# Side-chain swaps in a nanobody directed at a glutathione S-transferase family protein

A helical proline, set between an arginine and an alanine, was the most distinctive residue of the site examined here. The target was a glutathione S-transferase family protein from Pseudomonadota, and the binder a 118-residue nanobody. All structures and binding effects came from computation rather than measurement.

Target sequence: MNPNRTVPVLKDNGGEALWETGAILRYLADRYGPSSFWPKTPAERAQVDKWAEWAKLNVALLFTGPVFWRVVRTPEADKDPGAIASALRALHANLLIAEEHLQHSTWLSGDSFTLADIQMGHVLYRYFDIDIARPKLPNLRRYYERLMERPAYLAHVAISYEELRGALPG

Starting nanobody: QVQLQESGGGLVQPGGSLRLSCIASGRTSIIDFTGWFRQVPGKERTFVSGIYSAGDPTYYVNSVKGRFTISRDRAKNTVYLQMNSLKPEDTAVYYCAAESFSADAVYWGQGTQVTVSS

Co-folded model of the target and the binder:
């Protein structure tokens, strides 16, 4: 048994969309200065940073390896339905937190589109597109539809993943 | 509060070239990203190329890399798409879109037809 081998595949293409989005964010932040996606007041910065970190740790990390890898990148013969179901329960507990919050907020950090929304949004294209069971999440769905109306989101985030299907080696 | 007007479309033979222009007017200082999208009848609009206002970094869909070039003239508030080596599959209505992240606003032009006849 090799317990240290369960993680190596997660370092591969699983983080690719996160890395590309993060690189774009750093590039835009550098070019626009502190105010474009990084508000000037400490209170506004704290709100953006809170939700950006929350989305990374509680949505992206629970989705990319645990769900997307198992559903899309794993060959059909090797899929583990029990592991997928367990991963979805964990992910959905956190998406329900976002669902409740988005009942009262247009974007994650408030009335403006910020860095936090890019952190959250890079996962949602794949989450809503892959073949999984989903609870009703009407506020999250409307939030996702707002993201799909943005030209930059369409350009960088809504990218086909079909070349990844079943591509992990056994 | 931002208006976009595309121009430069038309009929061209395979292998030909066209240059599209997207002229922005109104409150153009808020624009963070400008992109070109295209739509074939009965299909969804798809990304072609984009440019960010800060430093002019550019992005392309794979099918147009090496053939299309996006550029900006800041003095004229105009974004260009130079389309070389045109193919019949490039036939579509081309739309210019602009986005302000801080104002949470998206603007679309009316589109310009590009037809590459075989």
């Amino acid at each position: 048994m090799n317990p240290n081998r369960t993680v190596p595949v997660l370092k591969d293409n699983g983080g690719e969309a996160l890395w590309e989005t993060g690189a774009i964010l750093r590039y835009l932040a550098d070019r626009y200065g502190p105010s474009s996606f990084w508000p000037k007041t400490p209170a506004e910065r704290a709100q953006v940073d809170k939700w950006a970190e929350w989305a990374k740790l509680n949505v992206a990390l629970l989705f990319t390896g645990p769900v997307f890898w198992r559903v899309v990148r794993t060959p059909e013969a090797d899929k583990d339905p029990g592991a997928i179901a367990s991963a979805l329960r964990a992910l959905h507990a956190n998406l329900l937190i976002a669902e409740e919050h988005l009942q009262h907020s247009t974007w994650l950090s408030g009335d403006s589109f910020t860095l936090a929304d890019i952190q959250m949004g890079h996962v949602l294209y794949r989450y809503f597109d892959i073949d999984i069971a989903r609870p009703k999440l009407p506020n999250l769905r409307r939030y996702y539809e707002r993201l799909m109306e943005r030209p930059a989101y369409l350009a960088h985030v809504a990218i086909s993943y079909e070349e990844l299907r079943g591509a992990l080696p056994g | 509060q931002v208006q976009l007007q595309e121009s430069g479309g038309g009929l061209v033979q395979p292998g030909g070239s066209l240059r599209l222009s997207c002229i922005a007017s109104g409150r153009t200082s808020i624009i963070d990203f400008t992109g070109w999208f295209r739509q074939v009848p009965g299909k969804e609009r798809t990304f072609v190329s984009g440019i960010y206002s800060a430093g002019d970094p550019t992005y392309y869909v794979n099918s147009v890399k090496g053939r299309f070039t996006i550029s900006r003239d800041r003095a004229k508030n105009t974004v260009y798409l130079q389309m070389n080596s045109l193919k019949p599959e490039d036939t579509a209505v081309y739309y210019c879109a602009a986005e302000s992240f801080s104002a949470d606003a998206v603007y679309w032009g009316q589109g310009t037809q590009v037809t590459v006849s075989s």

Residues were numbered sequentially along each chain, not by an antibody scheme. Initially, that proline, Pro151, lay against the binder's Phe33, Phe37, Ala97, Glu99 and Val106, while the target's Arg150 formed salt bridges with the binder's Glu99 and Asp104. Each variant was built from, and compared with, the best design so far, termed the baseline.

## S102A

Binding was examined for the S102A variant, and the prediction was a gain over the starting design. In CDR3, Ser102 had only grazed the target's Ser112, whereas alanine packed against the target's Tyr32. A methyl group plausibly suited that aromatic surface better than a hydroxyl, which is costly to remove from water. The swap was carried forward.

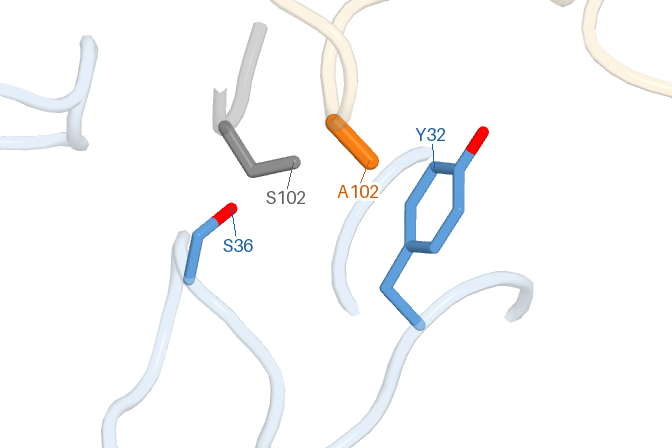
S102A, with the old side chain in gray, the new one in orange, and target residues Tyr32 and Ser36 in blue. The close-ups each come from a single predicted structure, whose polar contacts are dashed; only those that persist from model to model count as bonds in the text.

## P57I+A105S

For the P57I+A105S variant, binding was expected to be weaker than the baseline's. Ile57 in CDR2 reached the target's Leu28, where proline had lacked a stable partner, while CDR3 position 105 made no lasting contact in either form. The binder also shifted, and its Asp32 lost hydrogen bonds to the target's Tyr27, possibly outweighing the added packing. Neither swap was kept.

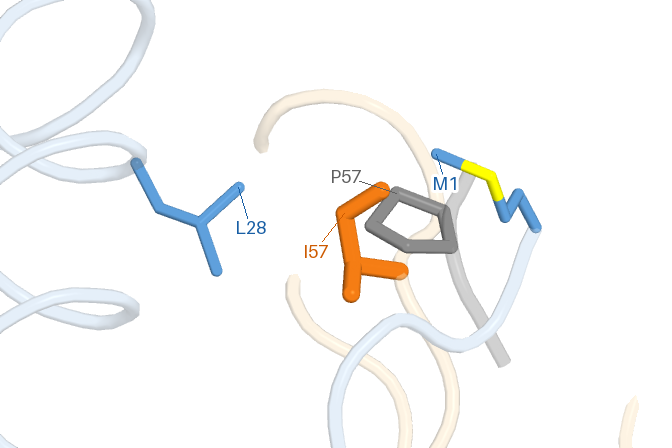
P57I beside target residues Met1 and Leu28.

## Y52Q

Edited by Y52Q, the binder was predicted to bind far less strongly. Tyr52 in CDR2 had rested against the target's Tyr27 and His156 and hydrogen-bonded to the latter. With glutamine, no reliable complex emerged, suggesting that a flexible polar amide could not replace the ring's nonpolar surface.

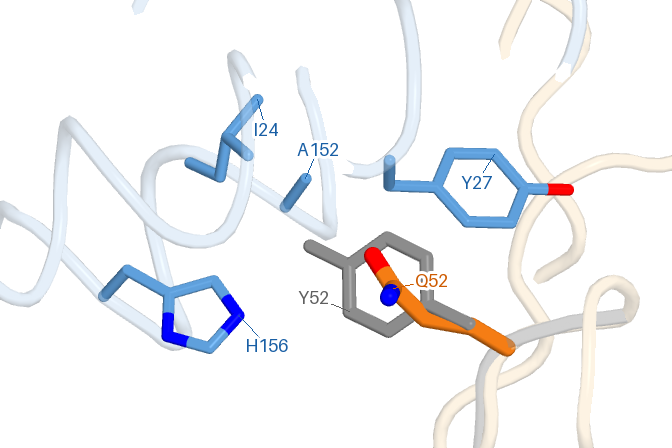
Y52Q laid onto the baseline's pose, with target residues Ile24, Tyr27, Ala152 and His156.

## D32I+E99D

With D32I+E99D, modelled binding was essentially untouched. Asp32 in CDR1 had hydrogen-bonded to the target's Tyr27 and Tyr32 and paired with its Arg31; in a shifted pose, isoleucine met its Gly33 instead. In CDR3, the shorter Asp99 preserved glutamate's salt bridge to target Arg150 and hydrogen bond to the Ala152 backbone. A new salt bridge from binder Arg45 to target Glu149 may have helped offset the losses. The baseline stood.

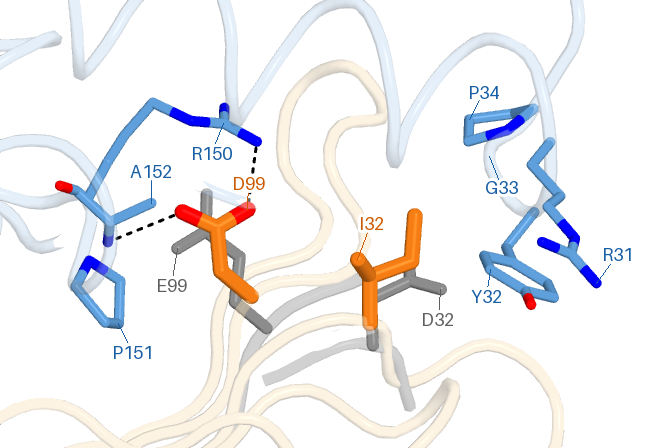
D32I+E99D with target residues including Arg31, Tyr32, Gly33, Arg150 and Ala152.

## D32Y

For D32Y, the computed result was a large loss in binding relative to the baseline. The new tyrosine merely brushed the target's Ala152, and the binder's Tyr52, Ala54 and Phe101 all moved off target Tyr27. Since isoleucine had been tolerated here alongside E99D, losing aspartate's polar contacts seemed an incomplete explanation; the ring's bulk may also have mattered.

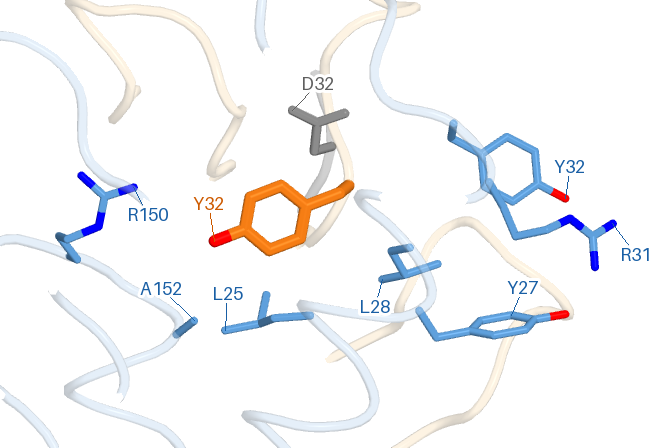
D32Y with target residues including Tyr27, Arg31, Tyr32 and Ala152.

## Y52R+S53Q

The Y52R+S53Q variant was expected to bind much more weakly than the baseline. Tyr52 had engaged the target's Tyr27 and His156, while Ser53 scarcely reached Tyr27. The variant could not be placed with confidence. A poor fit for strongly polar residues at position 52 would agree with Y52Q, although the two swaps were not separated.

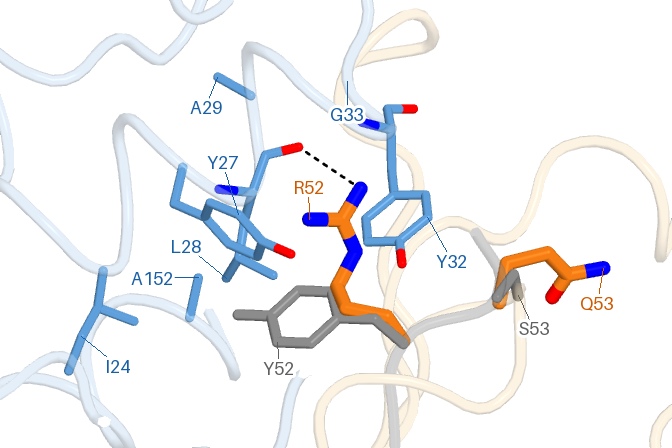
Y52R+S53Q near target residues including Ile24, Tyr27, Leu28 and Tyr32.

## F101L

Carrying F101L, the binder was predicted to hold the target less strongly. Phe101 in CDR3 had lain against the target's Tyr27, Leu28 and Ala152, whereas leucine settled among its Pro34, Phe37 and Phe113. Binder Asp32 lost its hold on Tyr27 as the pose moved. The broad, flat ring perhaps supported the baseline arrangement better than a smaller, branched side chain.

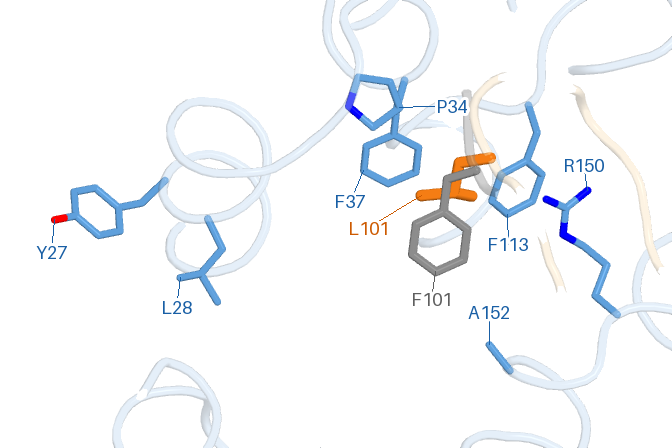
F101L among target residues including Tyr27, Leu28, Pro34, Phe37 and Phe113.

## I31T+A97D

With I31T+A97D, predicted binding was severely compromised. Ile31 in CDR1 had made no persistent contact, but Ala97 in CDR3 had sat against target Pro151. No dependable pose was found afterward. Burying a carboxylate against the proline ring was a plausible cause, though a contribution from I31T could not be excluded.

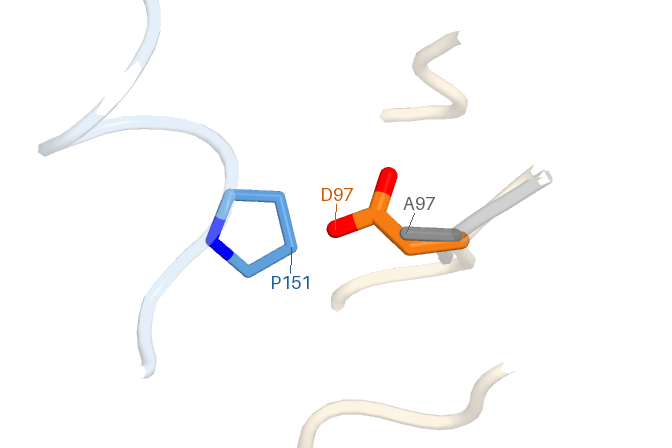
A97D laid onto the baseline's pose, beside target Pro151.

## E99M

Evaluation of E99M gave a large loss in computed binding. Glu99 had packed against the target's Arg150 and Pro151, paired with the arginine's charge and hydrogen-bonded to the Ala152 backbone. Methionine offered similar length but no charge and little hydrogen-bonding ability, which may explain why the variant had no well-defined placement.

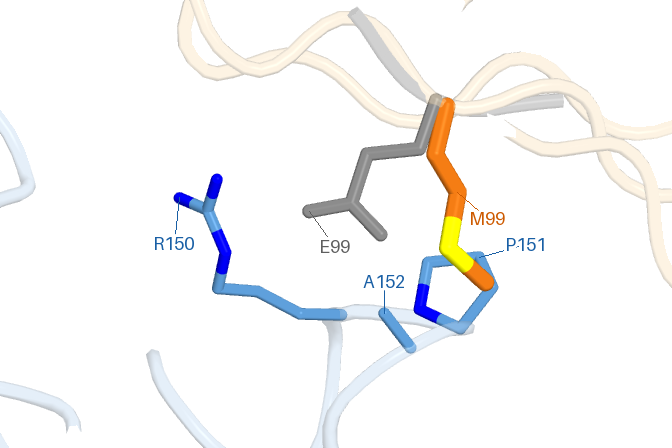
E99M laid onto the baseline's pose, with target Arg150, Pro151 and Ala152.

## D32G+F33Y

For D32G+F33Y, the expectation was far weaker binding than the baseline's. Glycine removed the side chain that had paired with target Arg31, while tyrosine added a hydroxyl to a ring seated on target Pro151, Ala152 and Ala155. No trustworthy complex resulted. A looser CDR1, a polar group on a nonpolar patch, or both could have been responsible.

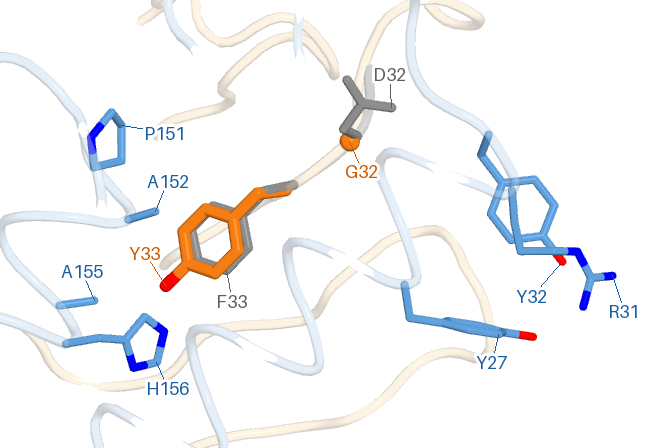
D32G+F33Y with target residues including Tyr27, Arg31, Pro151, Ala152 and Ala155.

## S53W+E99Y

Once edited by S53W+E99Y, the binder was predicted to bind much less strongly. Large aromatics replaced a serine that skimmed target Tyr27 and the glutamate that engaged target Arg150, Pro151 and Ala152, leaving the pose uncertain. Crowding or lost polar bonds may have contributed, but neither swap could be singled out.

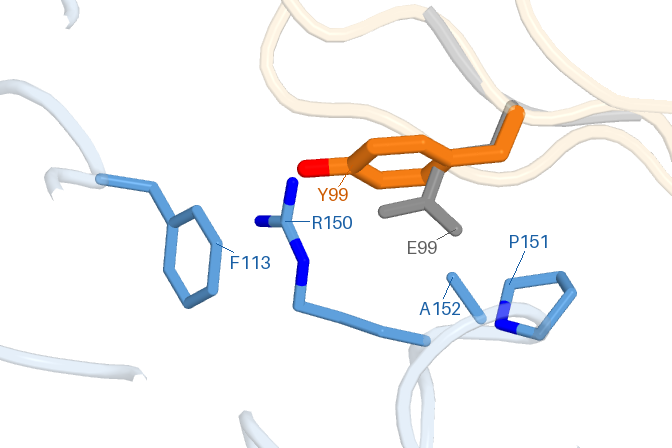
E99Y laid onto the baseline's pose, with target Phe113, Arg150, Pro151 and Ala152.

## E99H

E99H left modelled binding about unchanged. Histidine gave up the salt bridge but kept the hydrogen bond to the target's Ala152 backbone and packed against its Phe113, Arg150 and Pro151. A shift also brought binder Phe47 and Tyr59 onto target Ile159. Set beside E99M, this suggested that a well-placed hydrogen bond mattered more than negative charge. The swap was not adopted.

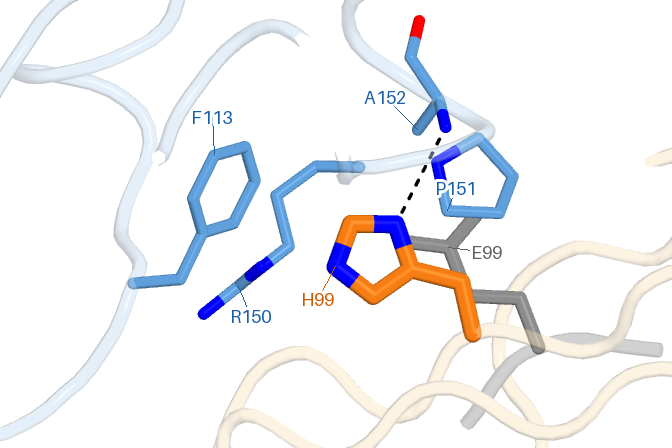
E99H with target Phe113, Arg150, Pro151 and Ala152.

## S53L

Binding was assessed for S53L, and the prediction was a loss relative to the baseline. Serine had lightly touched target Tyr27, and leucine found no consistent partner. As the binder moved, its Asp32 traded hydrogen bonds with Tyr27 for packing against target Pro34, so any penalty was probably indirect.

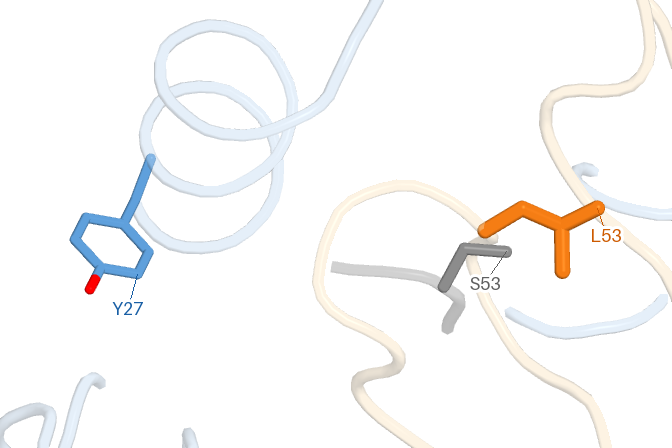
S53L beside target Tyr27.

## A54W+E99D

For A54W+E99D, binding was expected to be stronger than the baseline's. Ala54 in CDR2 had contacted target Tyr27; in a shifted pose, tryptophan spread across the target's Leu25, Leu28, Ala29, Tyr32, Gly33, Pro34 and Phe37. Asp99 retained the bonds to target Arg150 and Ala152. Burial of the broad indole ring plausibly compensated for binder Asp32 leaving Tyr27, although neither swap was tried alone. Both entered the baseline.

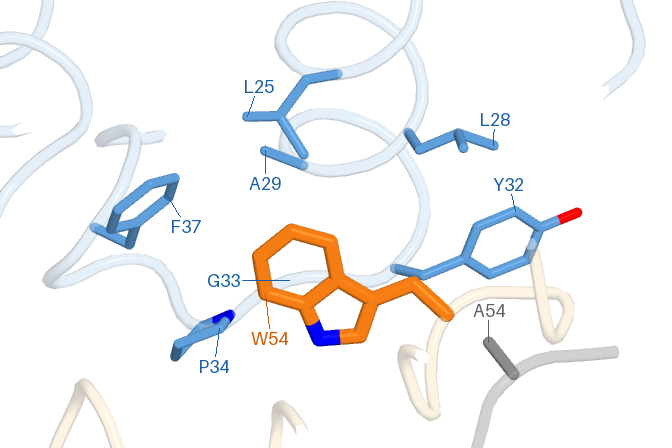
A54W among target Leu25, Leu28, Ala29, Tyr32, Gly33, Pro34 and Phe37.

## P57I

Edited by P57I, the binder was predicted to bind about as strongly as the new baseline. Pro57 now touched target Leu28, and isoleucine extended that contact to Ile24 and Leu25. The added packing brought no evident benefit, perhaps because proline's rigidity was lost, and Pro57 was retained.

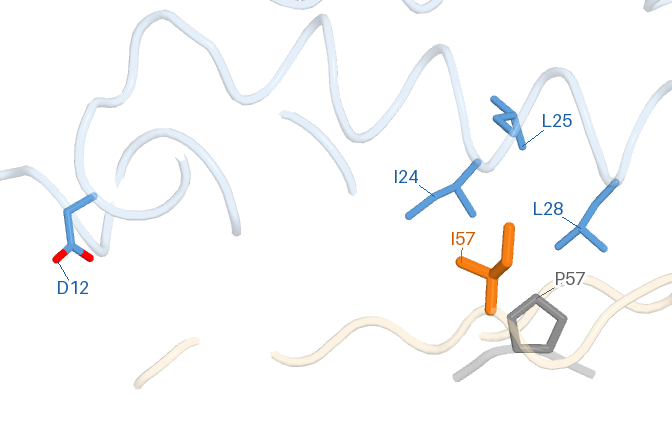
P57I with target Asp12, Ile24, Leu25 and Leu28.

## Y52L

With Y52L, predicted binding improved. Tyr52 had been packing against target Leu25 and hydrogen-bonding to His156, yet leucine made no stable target contact. Binder Trp54 also lost touch with target Leu25, and binder Pro57 with Leu28, so the contacts did not explain the gain. Unlike glutamine and arginine, tried on an earlier baseline, leucine may have preserved nonpolar packing within the binder. The swap was kept.

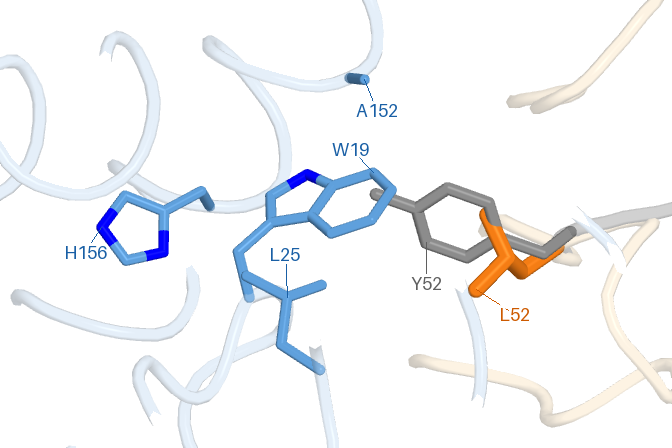
Y52L with target Trp19, Leu25, Ala152 and His156.

## The resulting design and the target's preferences

The best design overall carried Y52L+A54W+E99D+S102A. It was predicted to bind far better than the starting nanobody, with a confidently modelled interface.

Final nanobody: QVQLQESGGGLVQPGGSLRLSCIASGRTSIIDFTGWFRQVPGKERTFVSGILSWGDPTYYVNSVKGRFTISRDRAKNTVYLQMNSLKPEDTAVYYCAADSFAADAVYWGQGTQVTVSS

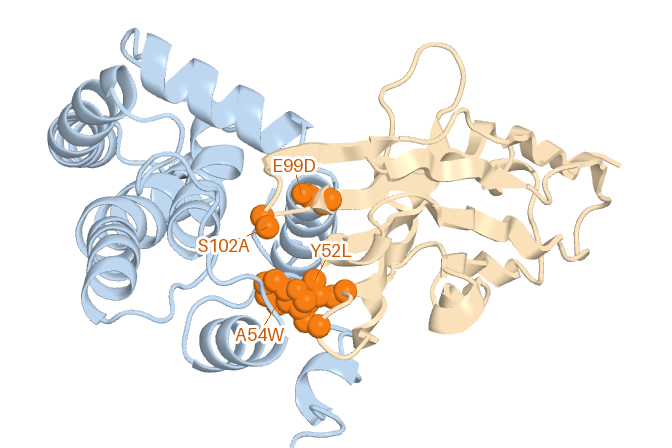
The whole final complex, with the target in pale blue, the binder in pale orange and side chains that differ from the start as orange spheres.

The predictions favored a largely nonpolar cradle around target Pro151, formed by the binder's Phe33, Phe37, Ala97, Val106 and Trp108 and extended to target Ile159 by Phe47 and Tyr59. Beside it, binder Asp99 and Asp104 paired with target Arg150. Position 99 appeared to need a side chain able to hydrogen-bond to the target's Ala152 backbone, as glutamate, aspartate and histidine did. Across the target's patch from Leu28 to Phe37, the favored binder combination was a large aromatic at 54 (tested only with Asp99), phenylalanine at 101 and alanine at 102, with leucine at 52 and a small serine at 53.

The predictions argued against glutamine at binder position 52, methionine at 99, tyrosine at 32 and leucine at 53 or 101. Paired swaps cast less specific doubt on arginine at 52, tyrosine at 99 and added polarity at 33 or 97. Extra hydrophobic contact alone did not reliably improve predicted binding, and every favored swap left the packing around target Pro151 and the hydrogen bond to Ala152 in place.